# Fitting a minibinder to a Flavobacterium NTF2 family protein

The surface we are concerned with belongs to a nuclear transport factor 2 family protein from Flavobacterium. It runs from a group of aromatic side chains on the strands, past a loop bearing a lysine, to helices that mix hydrophobic and polar residues. A 67-residue minibinder covered it with its N-terminal loop and first helix.

The target sequence: MNPHEQLIEEFYAAFSAHEAETMASCYHPEIAFSDPAFGTLHGKDASDMWRMLLHRSKGKLHIEFSDIKADQQCGSAKWIARYEFSKTGRQVTNEVTANFVFKDGLIIGHKDDFDFGKWASQAFGFTGWLIGNTAFFKNKVRNQALASLKHWQNQNSTP

The starting binder: MYFGDDPEPEMAKPNALFYLDVKKLTLQEILALLQAAPGSKRIDYLIRRTKQRIKDVERQIKIVEAL

Here is the predicted structure of the unmutated complex.
Amino acid sequence: MNPHEQLIEEFYAAFSAHEAETMASCYHPEIAFSDPAFGTLHGKDASDMWRMLLHRSKGKLHIEFSDIKADQQCGSAKWIARYEFSKTGRQVTNEVTANFVFKDGLIIGHKDDFDFGKWASQAFGFTGWLIGNTAFFKNKVRNQALASLKHWQNQNSTP
Amino acid sequence: MYFGDDPEPEMAKPNALFYLDVKKLTLQEILALLQAAPGSKRIDYLIRRTKQRIKDVERQIKIVEAL
Repeated sequence: MNPHEQLIEEFYAAFSAHEAETMASCYHPEIAFSDPAFGTLHGKDASDMWRMLLHRSKGKLHIEFSDIKADQQCGSAKWIARYEFSKTGRQVTNEVTANFVFKDGLIIGHKDDFDFGKWASQAFGFTGWLIGNTAFFKNKVRNQALASLKHWQNQNSTP
Repeated sequence: MYFGDDPEPEMAKPNALFYLDVKKLTLQEILALLQAAPGSKRIDYLIRRTKQRIKDVERQIKIVEAL
């Protein structure tokens, strides 16, 4: 396993072990992260998103990962999250494809892709099936996710 | 990735507004489907009831916004 593949494995092993600071140490300071829910996050905002998510999961998030591949420039992996969606109490199994870009032995680009409509159907049931792919619903989820991150950052900021 | 509500008390109002906005959007889509359906006494009843539910949600949104 080359050094970039080892870096991706370290990231997901940390994720599976709920070790947010180890996940953050895999990121370059100029990291750009994106997924369908949060949109694009830069730098500390990206690391804080993982810190917030693991803190709020209360150890109930189950992560599996596979298919780690990387070269000198880019990498990819697949991972699955299993958790209870707190707004509805529904069980979610979210299948994610991750793509990475490297700089100075660290992750500087990280893009997660998943089927947002499928996620919404699992998380919200009939409602999610009906409206989950609408721009209005996607915007509402994004705004709520970003508000949660901002609030968490304000409560957990270091002077 | 989004796991759901931020449980912190300061997020109670944004969380409530999110649920109400989603409920309103869902009811609006149901209303559109009912209005496209062939008319009947049952469909007319469901249209009226759905319109009433939308008005109720709109009132709830205003109450929460005022808190």

The binder's M1, Y2 and F3 lay among the target's W79, Y83 and F85. Its E8, E10 and M11 gathered around the target's H151, and its helix continued past the target's Q144 and K140 toward F136 and I131.

Every complex here was modelled, and every binding outcome is a prediction from those models, not a measurement. Each step was made on the best design up to that point, which I'll call the parent, and compared with it.

## Along the binder's first helix

The first step was L25V, and predicted binding was greatly improved. Leucine had rested against the target's I131, F136 and F137, whereas valine touched only F136. Nearby, however, the binder's Y19, T26 and I30 picked up the target's F124, T127 and F126, respectively. Valine's shape may have let the helix settle differently against this hydrophobic patch. The variant became the parent.

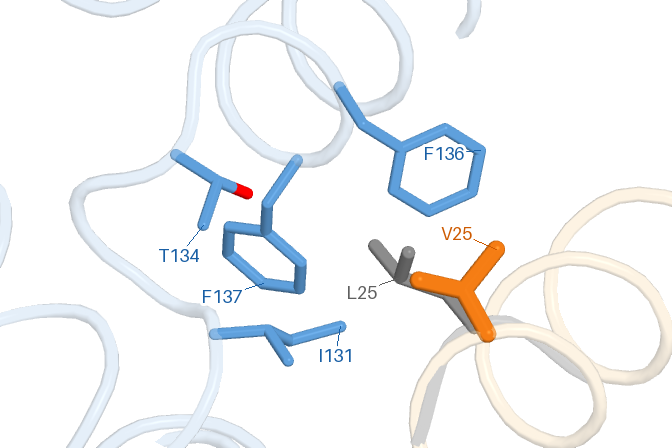
L25V beside target I131, T134, F136 and F137, with the old side chain in gray, the new one in orange and target residues in blue. Each close-up shows one of several predicted models, with close polar atoms joined by dashes; the text goes by what most predictions agree on, which may be fewer bonds.

With D21Y, predicted affinity fell sharply. The aspartate had lain against the target's K140 and formed a salt bridge with it. The variant could not be placed reliably, so I can only infer that giving up the negative charge, or adding a bulky ring, was costly. D21 stayed.

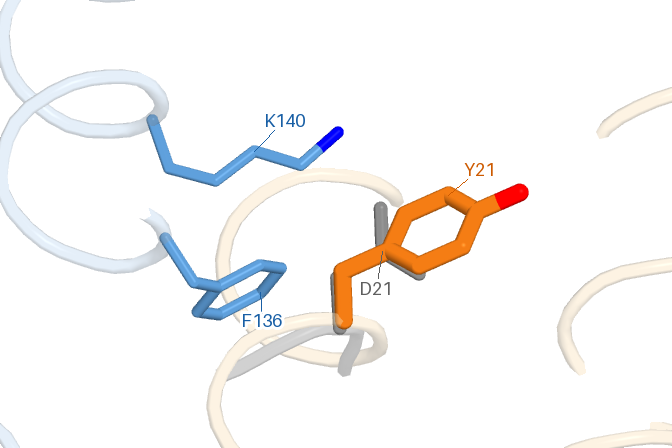
D21Y with target F136 and K140.

M11Y, near the start of the helix, ranked lower than the parent. Methionine had touched the target's A147 and H151. Tyrosine kept both, reached S148 and hydrogen-bonded to the backbone of A147 and S148. Meanwhile the binder's D6 lost its hydrogen bond to H151, so the ring may have been accommodated at its neighbours' expense. Methionine was retained.

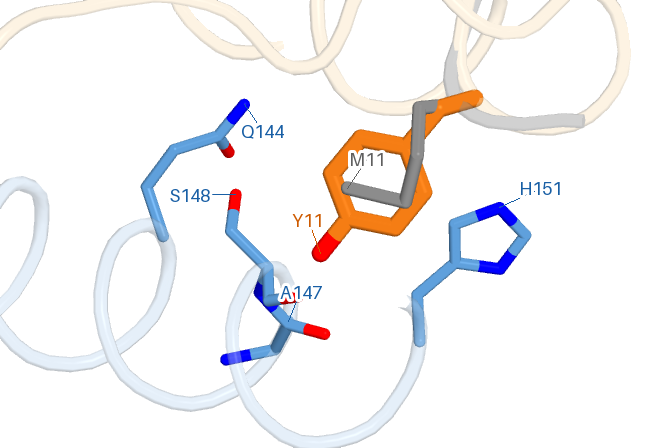
M11Y among target Q144, A147, S148 and H151.

The next step combined N15Y, F18Y and V22W, and came out far behind in the prediction. In the parent, N15 hydrogen-bonded to the target's Q144, F18 nestled among F124, K140, V141 and Q144, and V22 met F137. Enlarging three side chains on one helical face plausibly crowded it, but no dependable complex emerged, and this step could not apportion the blame.

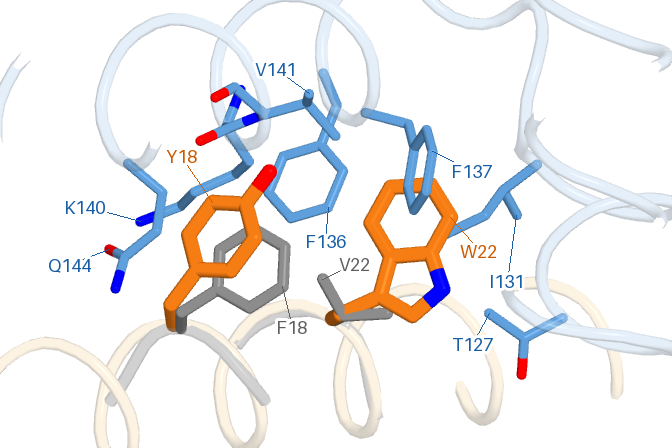
F18Y and V22W, laid onto the parent's pose, near target I131, F137, K140, V141 and Q144.

## The N-terminal loop and the helix facing Q144

F3L, in the binder's opening loop, improved predicted binding. Phenylalanine had contacted the target's L53, S57, L61 and Y83. Leucine held all but L61 and preserved the backbone hydrogen bonds with S86. The binder's M1 now reached L61, and its D5 formed a salt bridge with the target's K87. Perhaps the smaller hydrophobic side chain let the whole loop sit more comfortably. L3 was carried forward alongside V25.

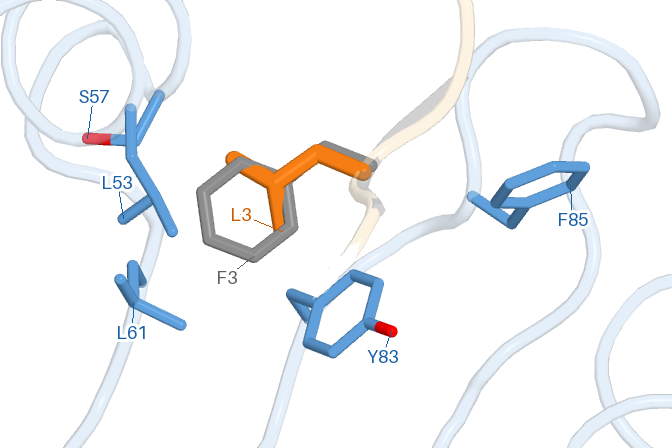
F3L among target L53, S57, L61, Y83 and F85.

P14I, F18V and V25L together ranked far lower. P14 had only grazed the target's Q144, but F18 had been surrounded by target side chains, and V25 in this parent touched I131 and F136. The new arrangement was too uncertain to read. Restoring leucine reversed an earlier gain, and valine probably left part of the phenylalanine's space empty, though the effects could not be separated.

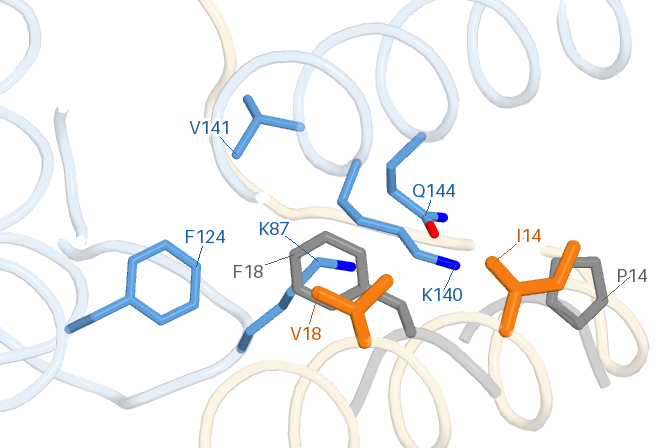
F18V and P14I with target K87, F124, K140, V141 and Q144.

When N15Y was made alone, predicted affinity fell steeply. Asparagine's hydrogen bond to the target's Q144 gave way to a ring leaning on Q144 and hydrogen-bonding to S148. The binder's Y2, D5 and F18 also lost interactions with the target's K87, although Y19 gained one. That suggests a compact polar residue suited this spot better than a ring that disturbed its surroundings. The parent kept N15.

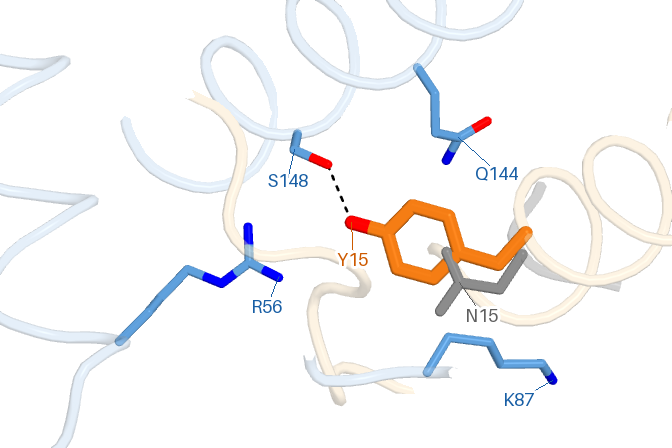
N15Y with target R56, K87, Q144 and S148.

Then came E8I, E10K and F18Y, and predicted binding was strongly reduced. Both glutamates had lain against the target's H151, while F18 occupied its site beside F124 and V141. The model offered no trustworthy placement for the variant. The shift toward positive charge, the hydroxyl added to the ring, or both could have been responsible.

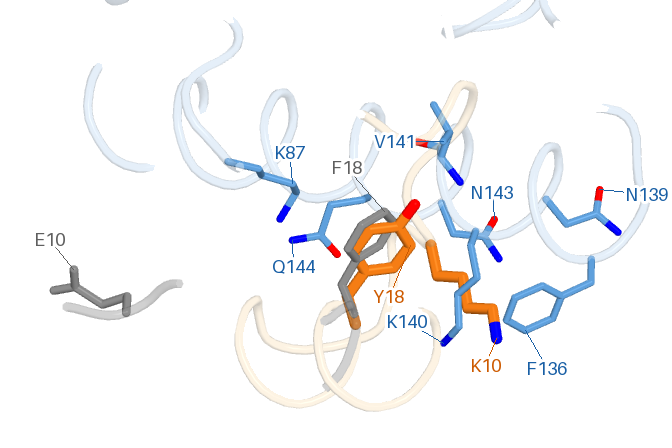
F18Y and E10K, overlaid on the parent's pose, with target K87, F136, K140, V141 and Q144.

F18D by itself came out far behind in the prediction. Phenylalanine had fitted against the target's F124 and V141 and the long side chains of K87, K140 and Q144. With aspartate, no convincing bound arrangement was found. Although two lysines were close by, a small charged group apparently could not stand in for a broad nonpolar ring.

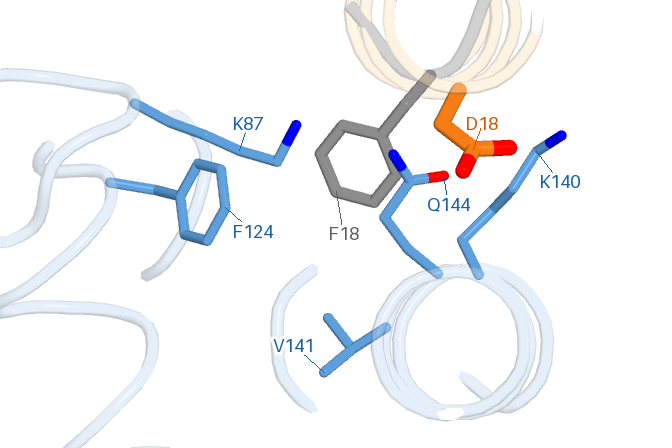
F18D, superimposed on the parent's pose, amid target K87, F124, K140, V141 and Q144.

## Around the target's I131 and F136

Y19D, V25Y and E29K were introduced together, and predicted affinity rose. Y19 had no consistent partner in the parent, whereas D19 formed a salt bridge with the target's K87. Y25 kept valine's contacts with I131 and F136 and extended to T134. K29 merely brushed L130 and I131, where glutamate had made fuller contact. The new charge pair and the broader ring are both plausible contributors, but neither was isolated. All three substitutions passed into the parent.

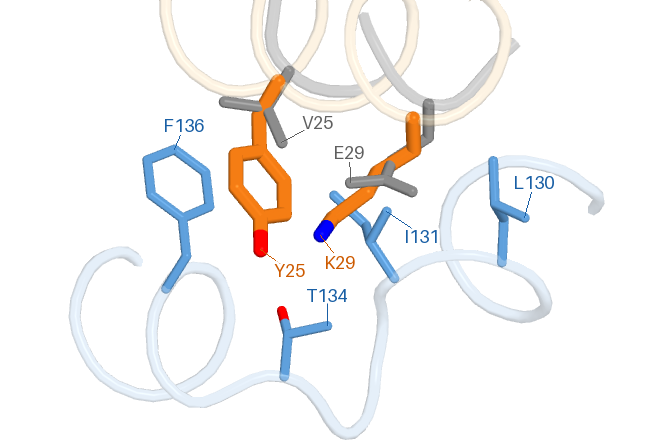
V25Y and E29K beside target L130, I131, T134 and F136.

V22F ranked far lower than this new parent. Valine had touched only the target's F137, while phenylalanine reached F124, T127 and I131 as well. Those added contacts do not explain the result. One possibility is that a large ring between the helices strained a fit that valine allowed, and V22 remained.

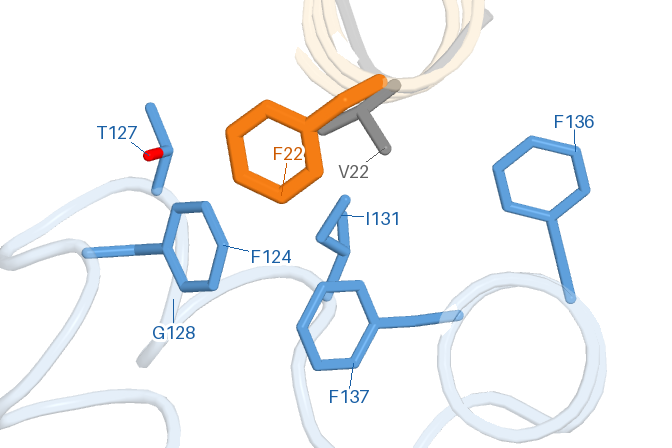
V22F among target F124, T127, I131, F136 and F137.

Y25F left predicted binding essentially unchanged. Phenylalanine covered the same target residues as tyrosine: I131, T134 and F136. The hydroxyl therefore seemed to matter little here, and the parent kept its tyrosine.

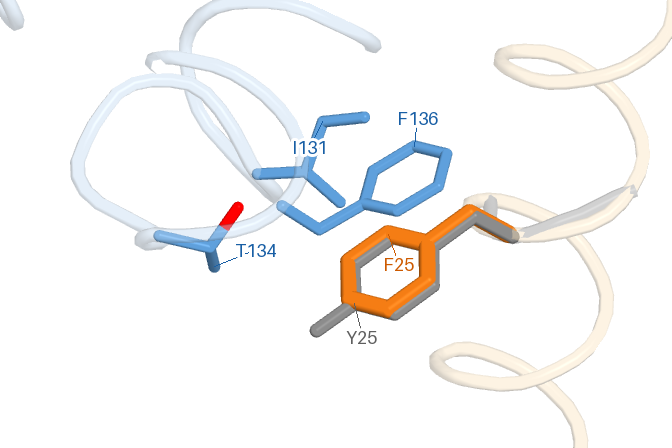
Y25F against target I131, T134 and F136.

At the same position, Y25Q reduced predicted binding. Glutamine still reached the target's I131 and F136 but lost T134. A flexible polar amide was presumably a poorer partner for this largely hydrophobic patch than either aromatic ring, and it was not adopted.

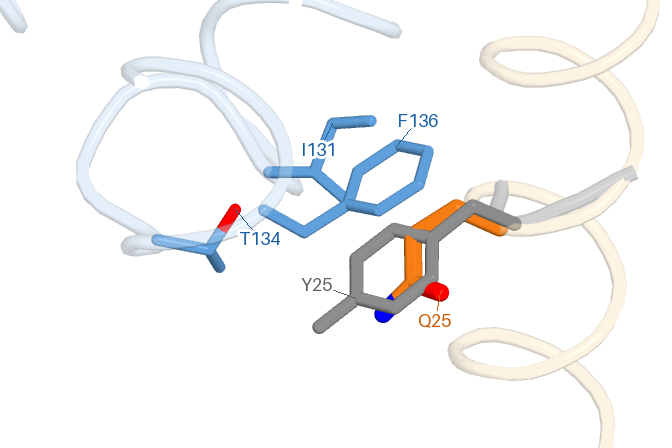
Y25Q beside target I131, T134 and F136.

A step carrying E10P, F18P and Y25N ranked far lower. The original residues had engaged the target's H151, the site around V141, and the patch around F136, respectively. None of their replacements held a stable contact, and the binder shifted on the target. Proline in mid-helix lacks a backbone hydrogen-bond donor, so distortion may have compounded the loss of two rings, but no single substitution can be held responsible.

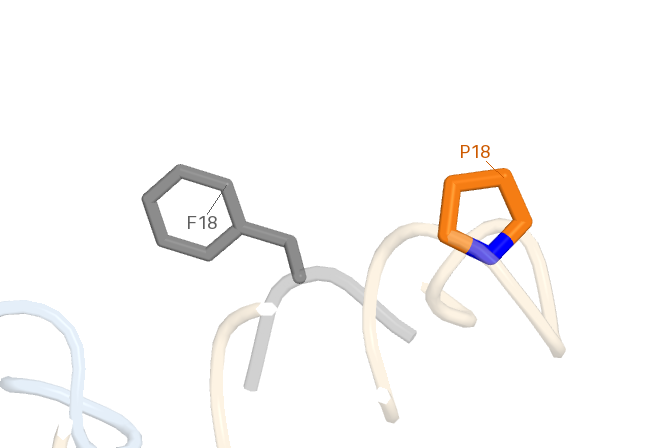
F18P, with the parent laid onto the new pose and no target residue near enough to draw.

## Along the target's helix from K140 to H151

After P14S, predicted affinity stayed about level. Proline had made only glancing contact with the target's Q144, and serine hydrogen-bonded to it. A bond like this may gain little over the ones both groups could make with water. The parent retained P14.

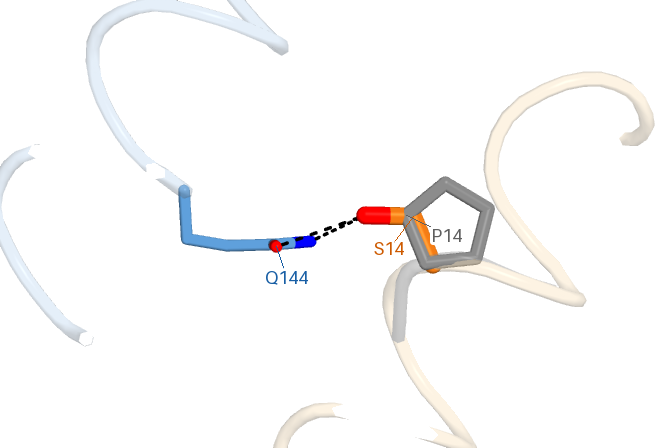
P14S next to target Q144.

F18Y, this time on its own, greatly reduced predicted binding. Tyrosine still touched the target's K87, F124, K140 and Q144, but no longer V141. The hydroxyl may have kept the ring from seating against that nonpolar residue. Notice the contrast with binder position 25, where the same chemical difference hardly registered. F18 stayed in place.

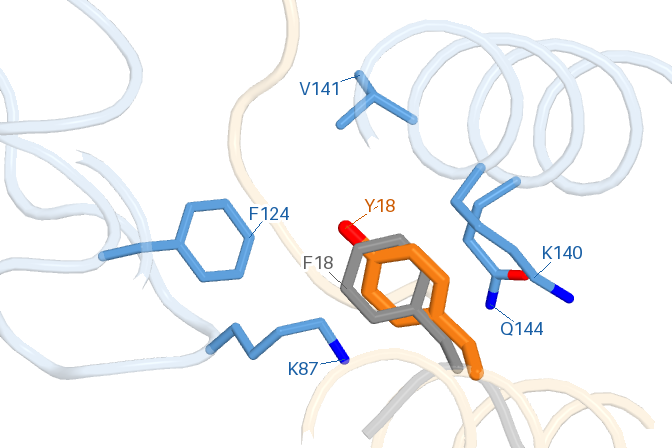
F18Y surrounded by target K87, F124, K140, V141 and Q144.

E8V, in the loop before the binder's helix, ranked about even with the parent. Valine lay against the target's H151, as glutamate had, which suggests that this contact did not depend on a negative charge. The substitution was not carried forward.

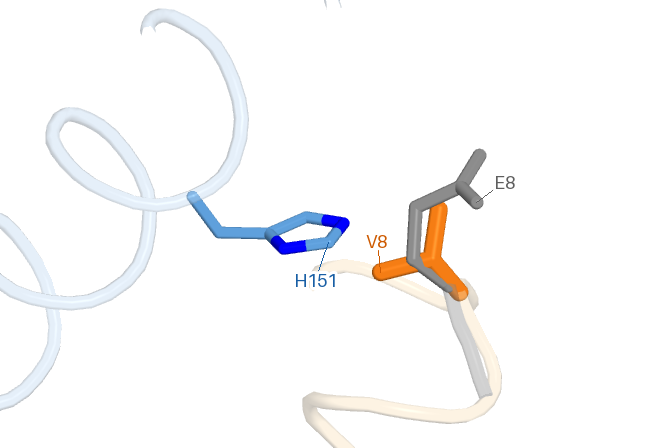
E8V beside target H151.

With D6E, the design came out neither ahead nor behind in the prediction. Aspartate had touched the target's R56 and S148, hydrogen-bonding to the serine. The longer glutamate gave up S148, formed a salt bridge with R56 and reached H151. One polar interaction seems to have been traded for another of similar worth, and D6 was kept.

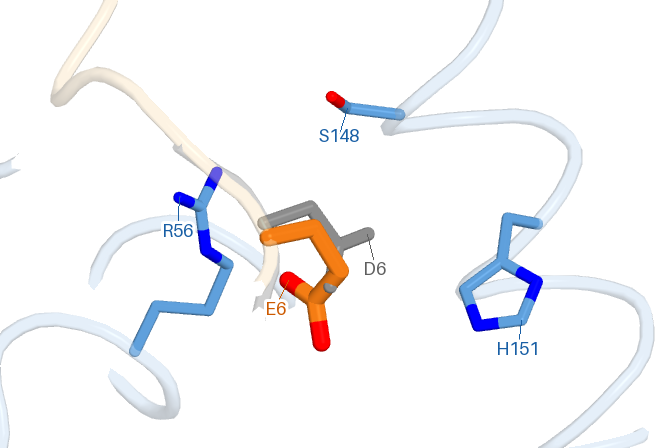
D6E with target R56, S148 and H151.

## The interface as a whole

The best design of the series differed from the start by F3L, Y19D, L25Y and E29K, with position 25 having passed through valine. It ranked far higher than the starting binder, and its interface was modelled with confidence.

Its sequence: MYLGDDPEPEMAKPNALFDLDVKKYTLQKILALLQAAPGSKRIDYLIRRTKQRIKDVERQIKIVEAL

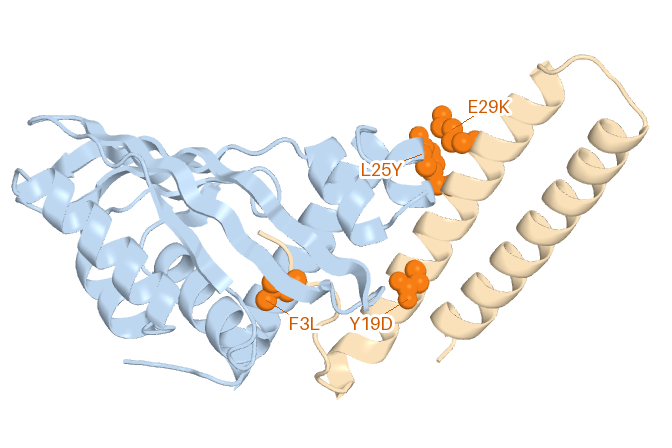
The whole final complex, with the target in pale blue, the binder in pale orange and side chains that differ from the start as orange spheres.

So what did this target want? In the binder's loop, the predictions favored leucine over phenylalanine at position 3, within a stretch whose backbone hydrogen-bonded to the target's D35, R56, Y83 and S86. The binder's M1, Y2 and D5 also supplied side-chain contacts, though they were never varied.

On the binder's helix, the predictions favored phenylalanine at 18 against the target's F124 and V141, asparagine at 15 for Q144, aspartate at 21 for K140, and a compact valine at 22 against F137. Methionine was preferred to tyrosine at 11. At 25, valine did much better than leucine, and in the later background either tyrosine or phenylalanine served, while glutamine fell short. An aspartate at 19, facing the target's K87, belonged to a favorable combination but was not tested alone. Binder positions 6, 8 and 14 each tolerated the single substitution tried there in isolation.

The predictions argued against large rings at binder positions 15, 21 and 22, and against a charge or even an added hydroxyl at 18. They favored side chains suited in shape and polarity to each site, even when a larger one touched more of the target.